Substitutions in a minibinder against a FeoA domain protein

The target was a FeoA domain protein from Planctomycetota.

Target sequence: MSLIENMNARDAENPSAQPTARGPDVPLSGVAPGQEVILTSISGGRQLQHRLTEMGLVRGSRFRVIANAHRGPFIVSVKDTRLALGRGVVHKILVREFPE

Starting binder sequence: PPRRRYLPVLAVEPEELTEEALRLADEIAFAFYRKFGVGELTDEDVERALEEMSREPGVRVEKVIDEEEDVPIVFLRLSGSERSLRRVLELLRQ

Predicted starting complex, target first:
């Protein structure tokens, strides 16, 4: 085994080295429970965005998906609030997953 | 005939931030979905949900409707103590 492989393994454990080339924005509907995400966009009118902002869902917010059962509830944790989102509302939200 | 339908958002905000209160908030969200479904709510569903949750005098329930979207969105905000949330959960499970 070479020292180069050992040093590369250490570098690979650091945070992602792609700060501007993070993965694409993805639909919230596809995020697995337990994952933490950053809100990137909400498609909808000003009132929808205002109300979600009041609940802690604003661009750049970090939150966690608690439940995403197939055809079941979609629940997220934002700060100390549990939000149960109707399926149509979930479809209006894009997020970015944290890099490994 | 077409009936008004709403996409629901339920926020459960415990007054205490204990593990049990947060667990109850999750259970309330699941019970809400089980009782009213994961899709769109009718006006009657919204009224029933408000009435059932408000039967517990120790909770506060707020409703706001956003009609700017193609399908209106109803925001229901429920807050209360751990004890009151446990009673709401019991009501929703009936």
């Amino acid at each position: 085994m070479s020292l180069i492989e050992n040093m590369n393994a250490r570098d690979a454990e650091n945070p992602s080295a792609q700060p501007t080339a993070r993965g694409p924005d993805v639909p919230l509907s596809g995020v697995a429970p337990g994952q933490e995400v950053i809100l990137t966009s909400i498609s909808g009118g000003r009132q929808l965005q205002h109300r979600l902002t009041e609940m802690g869902l604003v661009r750049g917010s970090r939150f966690r998906v608690i439940a995403n059962a197939h055809r079941g509830p979609f629940i997220v944790s934002v700060k100390d609030t549990r939000l149960a989102l109707g399926r149509g509302v979930v479809h209006k939200i894009l997020v970015r997953e944290f890099p490994e | 005939p077409p009936r008004r339908r709403y996409l629901p958002v339920l926020a459960v905000e415990p007054e205490e931030l204990t593990e049990e209160a947060l667990r109850l908030a999750d259970e309330i969200a699941f019970a809400f979905y089980r009782k009213f479904g994961v899709g769109e709510l009718t006006d009657e569903d919204v009224e029933r949900a408000l009435e059932e949750m408000s039967r517990e005098p120790g909770v506060r329930v707020e409703k706001v409707i956003d009609e700017e979207e193609d399908v209106p969105i109803v925001f229901l905000r429920l807050s209360g103590s751990e004890r009151s949330l446990r009673r709401v959960l019991e009501l929703l499970r009936q």

All structures and binding outcomes described here were computed, not measured.

Round 1. D66G, in the binder's second strand, was disfavored by the calculation relative to the starting design. The aspartate had rested against target Q47 and hydrogen-bonded to the backbone of target L48, whereas glycine only grazed Q47. Losing that hydrogen bond probably contributed, and the starting design remained the current lead.

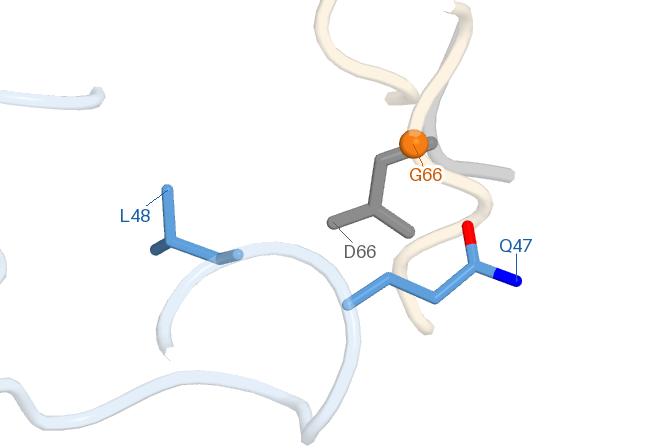
D66G beside target Q47 and L48, with the old side chain in gray, the new one in orange and target residues in blue. The close-ups each come from a single predicted structure, whose polar contacts are dashed; only those that persist from model to model count as bonds in the text.

Round 2. With R77Y, in the third strand, predicted affinity decreased. The arginine had made only glancing contact with target E54 and M55, while tyrosine lay against M55. The closer contact did not explain the result, though removing a positive charge near E54 may have mattered.

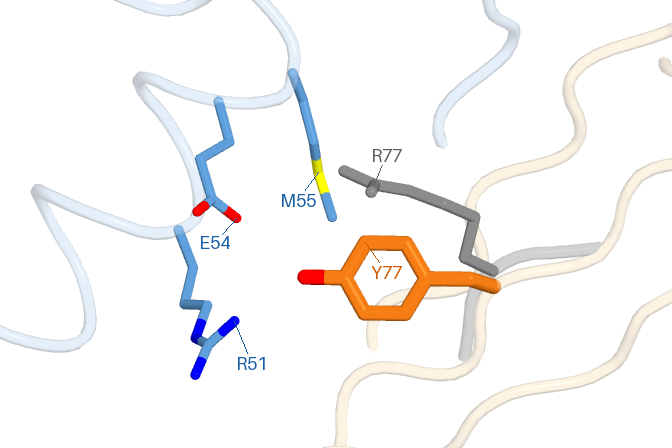
R77Y with target R51, E54 and M55.

Round 3. The calculation favored the loop substitution V38L, which became the current lead. Valine had touched target R71, G72 and R87. Leucine instead met P73, A84 and L85 and formed a backbone-to-backbone hydrogen bond with R87. Binder Y33 also shifted, giving up contact with target A84 and trading a hydrogen bond to the G86 backbone for one to the R71 backbone. The longer side chain may have seated the loop better on this largely nonpolar patch.

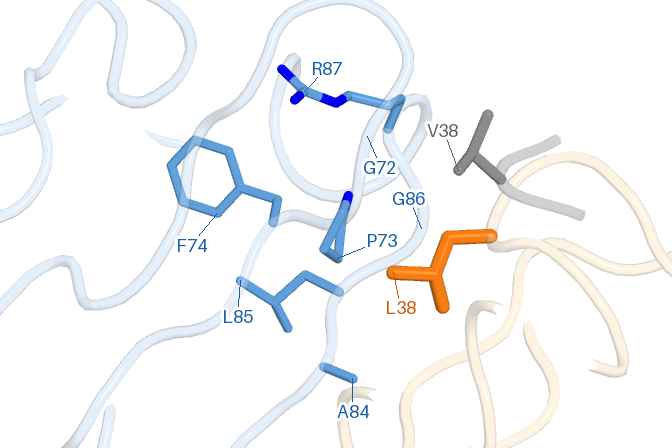
V38L among target G72, P73, F74, A84, L85, G86 and R87.

Round 4. D26N, in the first helix, decreased predicted affinity. The aspartate had formed a salt bridge with target R82. Asparagine still lay against that arginine and hydrogen-bonded to it, but carried no charge. Because the two side chains are so similar in shape, the charge appeared to be what counted.

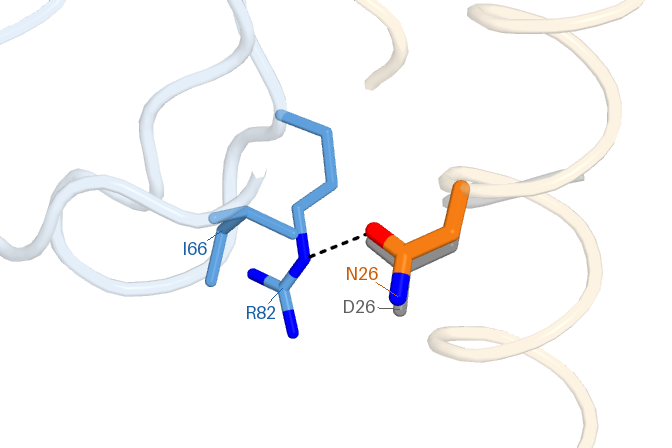
D26N near target I66 and R82.

Round 5. Predicted affinity increased with V12L, in the first strand. Valine had contributed a backbone hydrogen bond to target R82; leucine kept it and also nestled against that residue, plausibly covering the nonpolar stem of the arginine. Elsewhere, binder L10 gained contact with target A84, and binder Y33 moved its hydrogen bond to the target G72 backbone, while binder L38 and F75 lost touch with target L85 and L52, respectively. The current lead now carried V38L and V12L.

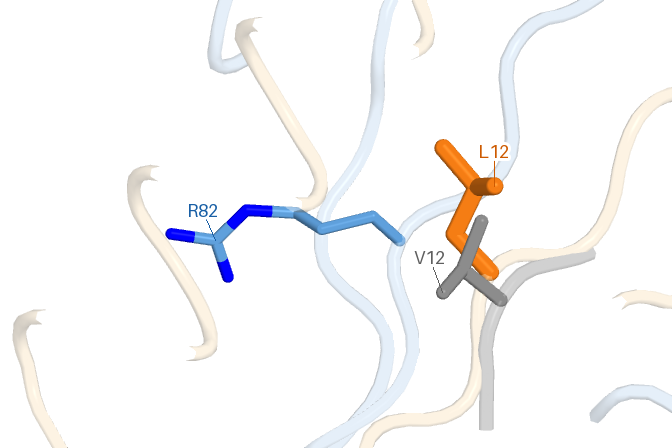
V12L next to target R82.

Round 6. L10I, in the same strand, left predicted affinity essentially unchanged and was not kept. Isoleucine preserved the backbone hydrogen bond to target A84 but lost the leucine's close packing there. This suggested that the main-chain pairing mattered more than the exact side-chain shape.

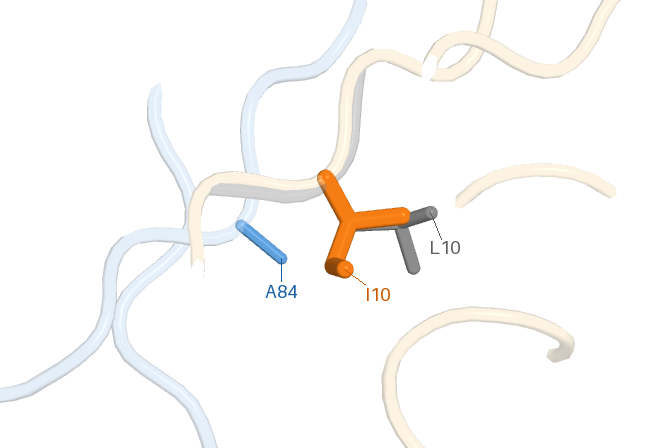
L10I next to target A84.

Round 7. D26A was disfavored by the calculation. The salt bridge to target R82 disappeared, and the small methyl group only brushed I75 and R82. As with asparagine, the likely cost was leaving the arginine without its acidic partner.

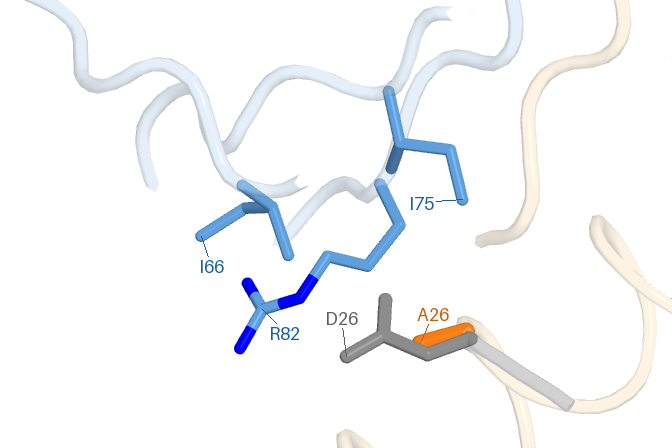
D26A with target I66, I75 and R82.

Round 8. For D66Y, predicted affinity decreased. Tyrosine spread across target Q47, L48 and R51 and hydrogen-bonded to R51, and binder E62 gained a salt bridge with that arginine. However, the aspartate's hydrogen bond to the L48 backbone was gone, as was the contact between binder E69 and L48. Aspartate is well suited to accepting hydrogen bonds from exposed amides near the start of a helix, and the added contacts apparently could not replace that interaction.

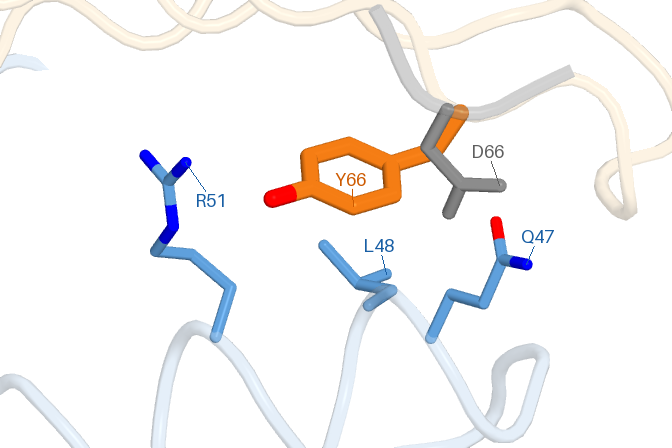
D66Y with target Q47, L48 and R51.

Round 9. The calculation disfavored D26S. Serine offered a hydrogen bond to target R82 but lost both the salt bridge and the aspartate's snug contact. Again, a neutral polar group seemed an inadequate stand-in for the carboxylate.

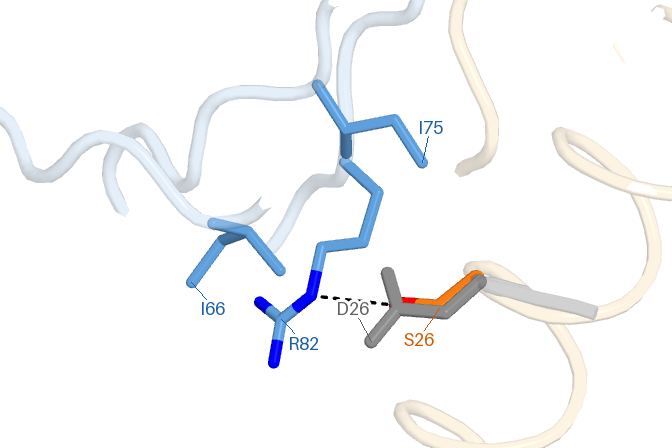
D26S with target I66, I75 and R82.

Round 10. F30V, in the first helix, decreased predicted affinity. In the current lead, the phenylalanine ring covered target A67, P73 and I75, whereas valine reached only P73. The smaller residue probably left this hydrophobic patch underfilled. Nearby, binder Y33 switched its hydrogen bond from the target G72 backbone to that of R71.

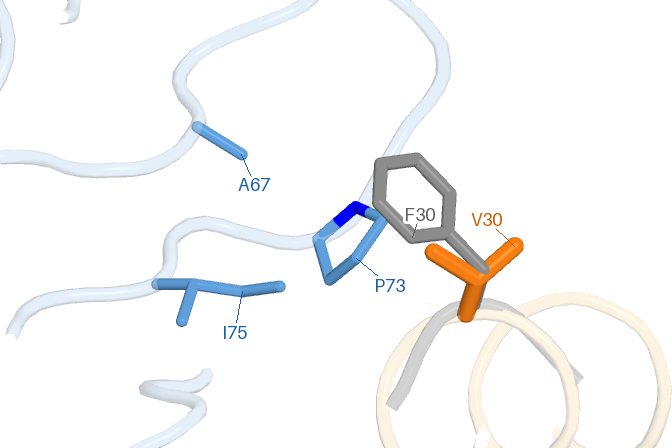
F30V facing target A67, P73 and I75.

Round 11. The calculation had no clear preference for or against L22F, also in the first helix. Leucine had leaned on target R82, and phenylalanine did the same while extending to D80. The position accommodated a ring without evident benefit, so leucine stayed.

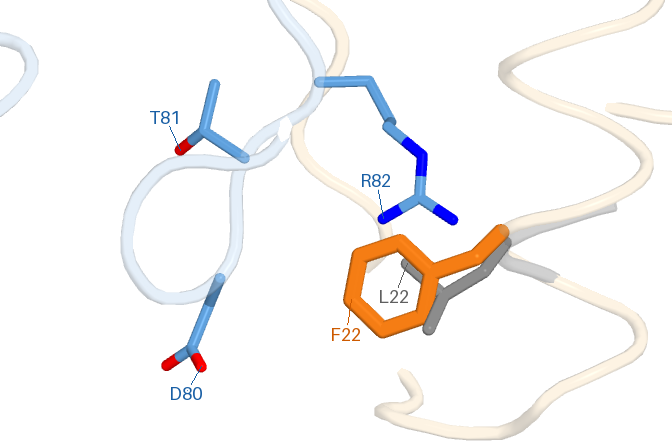
L22F beside target D80, T81 and R82.

Round 12. Predicted affinity was about the same with I73F, in the third strand, and the current lead stood. Phenylalanine retained the isoleucine's contacts with target L48 and V89 and added K92. Meanwhile, binder L7 lost contact with V89, and binder E68 lost its hydrogen bonds to the backbone of target R46 and Q47. These gains and losses may have offset each other.

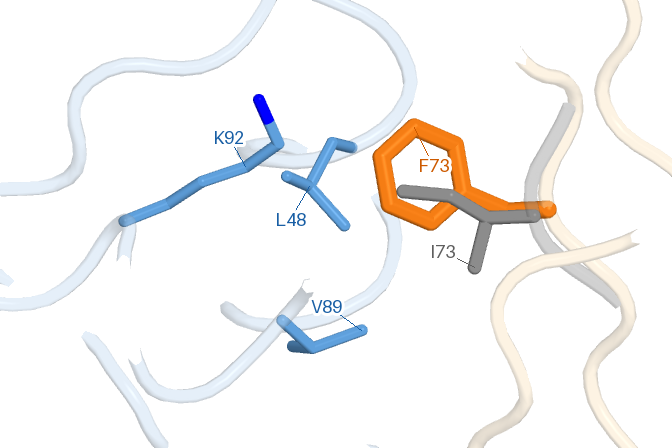
I73F with target L48, V89 and K92.

Round 13. E13K, in the first strand, made little difference to predicted affinity and was not adopted. Glutamate had rested on target T81, while lysine only skimmed D80 and T81. No salt bridge formed with D80, and the indifference to charge reversal suggested that this side chain contributed little.

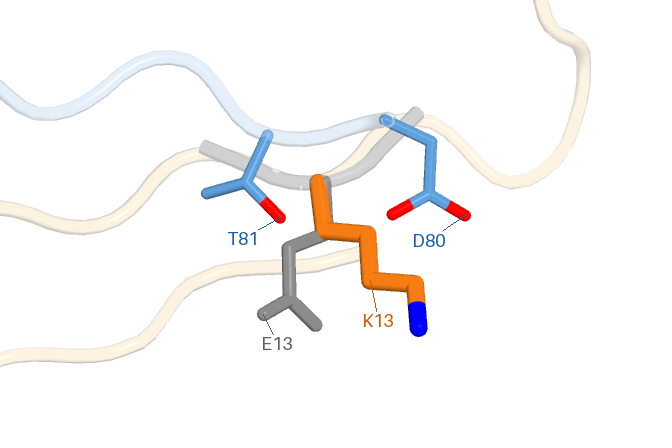
E13K near target D80 and T81.

Round 14. The loop substitution E69A was strongly disfavored by the calculation. The glutamate had lain against target G44 and L48, hydrogen-bonded to the G45 backbone and formed a salt bridge with K92. Alanine kept only a faint contact with K92. The glutamate's reach and charge had probably anchored this binder loop by engaging the target's glycine-containing loop and the lysine at once.

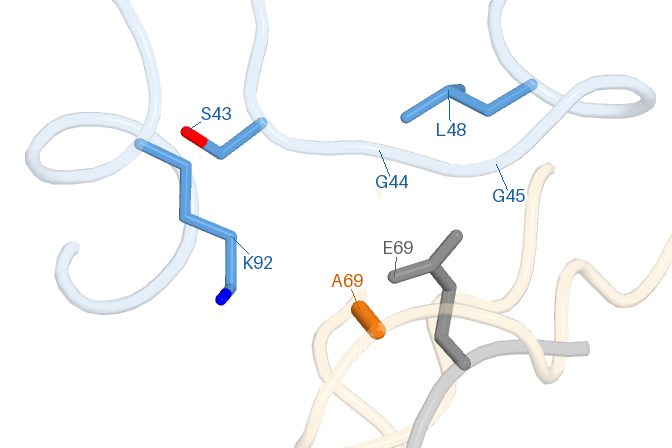
E69A with target S43, G44, G45, L48 and K92.

Round 15. With A11M, in the first strand, predicted affinity decreased. Alanine had touched target M55, and methionine additionally reached T81 and L83. The contacts gave no clear explanation, although a long side chain might have crowded the junction between the binder and target strands.

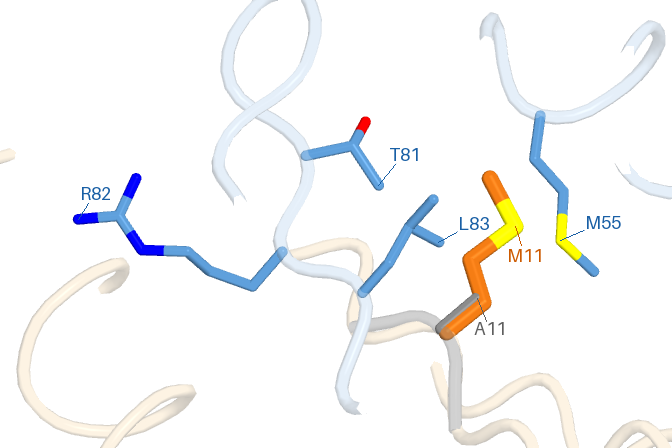
A11M among target M55, T81, R82 and L83.

Round 16. D26W caused a large decrease in predicted affinity. Tryptophan settled against target I66 and I75 in place of the salt bridge to R82, and binder L22 also lost contact with that arginine. Like the other replacements here, it removed the charge, and its bulk may have further disturbed the packing around R82.

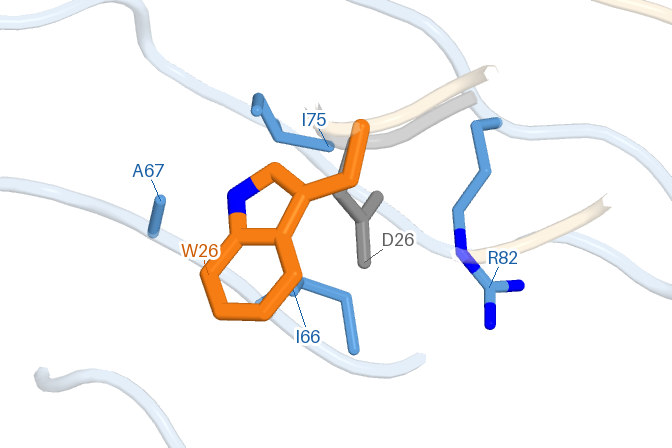
D26W with target I66, A67, I75 and R82.

Round 17. The calculation strongly disfavored E69H. Histidine still touched target G44 but lost the L48 contact, the hydrogen bond to the G45 backbone and the salt bridge with K92. Together with the alanine result, this implied that the site needed a long acidic side chain, and that a polar ring was not enough.

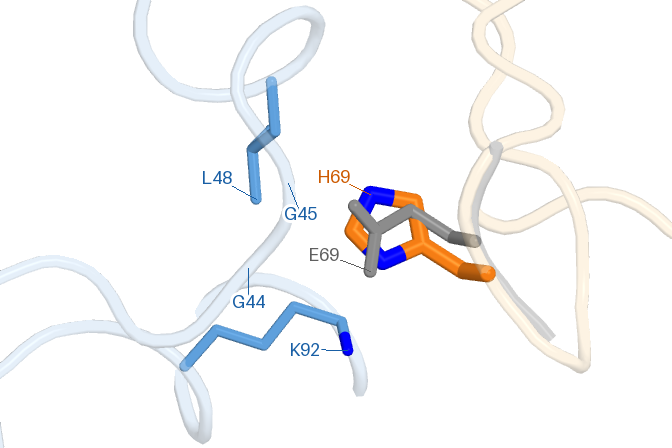
E69H with target G44, G45, L48 and K92.

Round 18. Predicted affinity decreased sharply with D66W. Tryptophan lay across target L48 and R51 but gave up the Q47 contact and, like glycine and tyrosine, the hydrogen bond to the L48 backbone. Farther away, binder L38 lost its backbone hydrogen bond with target R87. The large ring may therefore have both removed a local anchor and nudged the binder out of position.

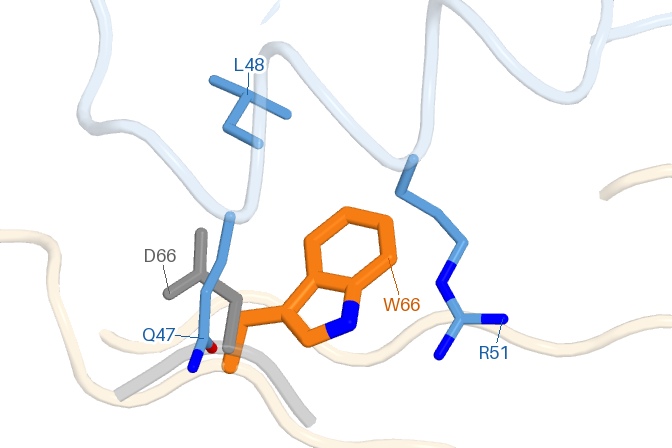
D66W with target Q47, L48 and R51.

The best design overall was the lead from round 5, carrying V38L and V12L. The calculation strongly favored it over the starting design, and its interface was modelled with confidence.

Final binder sequence: PPRRRYLPVLALEPEELTEEALRLADEIAFAFYRKFGLGELTDEDVERALEEMSREPGVRVEKVIDEEEDVPIVFLRLSGSERSLRRVLELLRQ

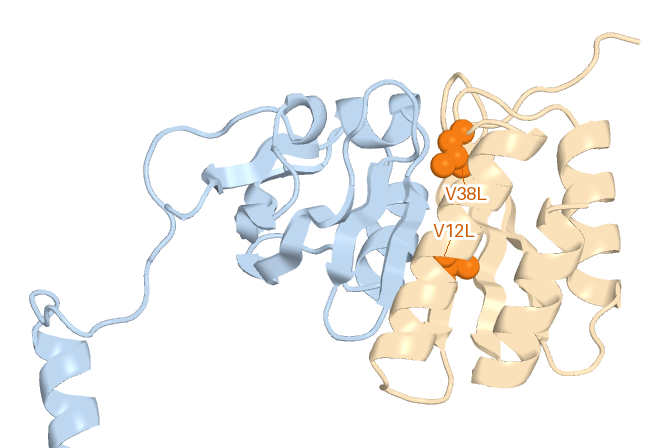
The whole final complex, with the target in pale blue, the binder in pale orange and the side chains that differ from the start as orange spheres.

Against this target, the predictions favored a binder strand paired through its backbone with target R82, A84 and G86, supported by well-placed acidic side chains. These were glutamate at binder position 69 for target K92 and the G45 backbone, aspartate at 66 for the L48 backbone, and aspartate at 26 for R82. Every replacement tried at these positions decreased predicted affinity, even when it made new contacts.

Among nonpolar residues, the predictions favored leucine at binder position 12 against target R82, leucine at 38 beside target P73, and phenylalanine at 30 over target A67, P73 and I75. Alanine was preferred to methionine at binder position 11, and arginine to tyrosine at 77, while positions 10, 13, 22 and 73 each tolerated the alternative tried. The calculations argued against neutralizing the acidic anchors, shrinking F30, or adding bulk merely to touch more of the target, especially with tryptophan at 26 or 66.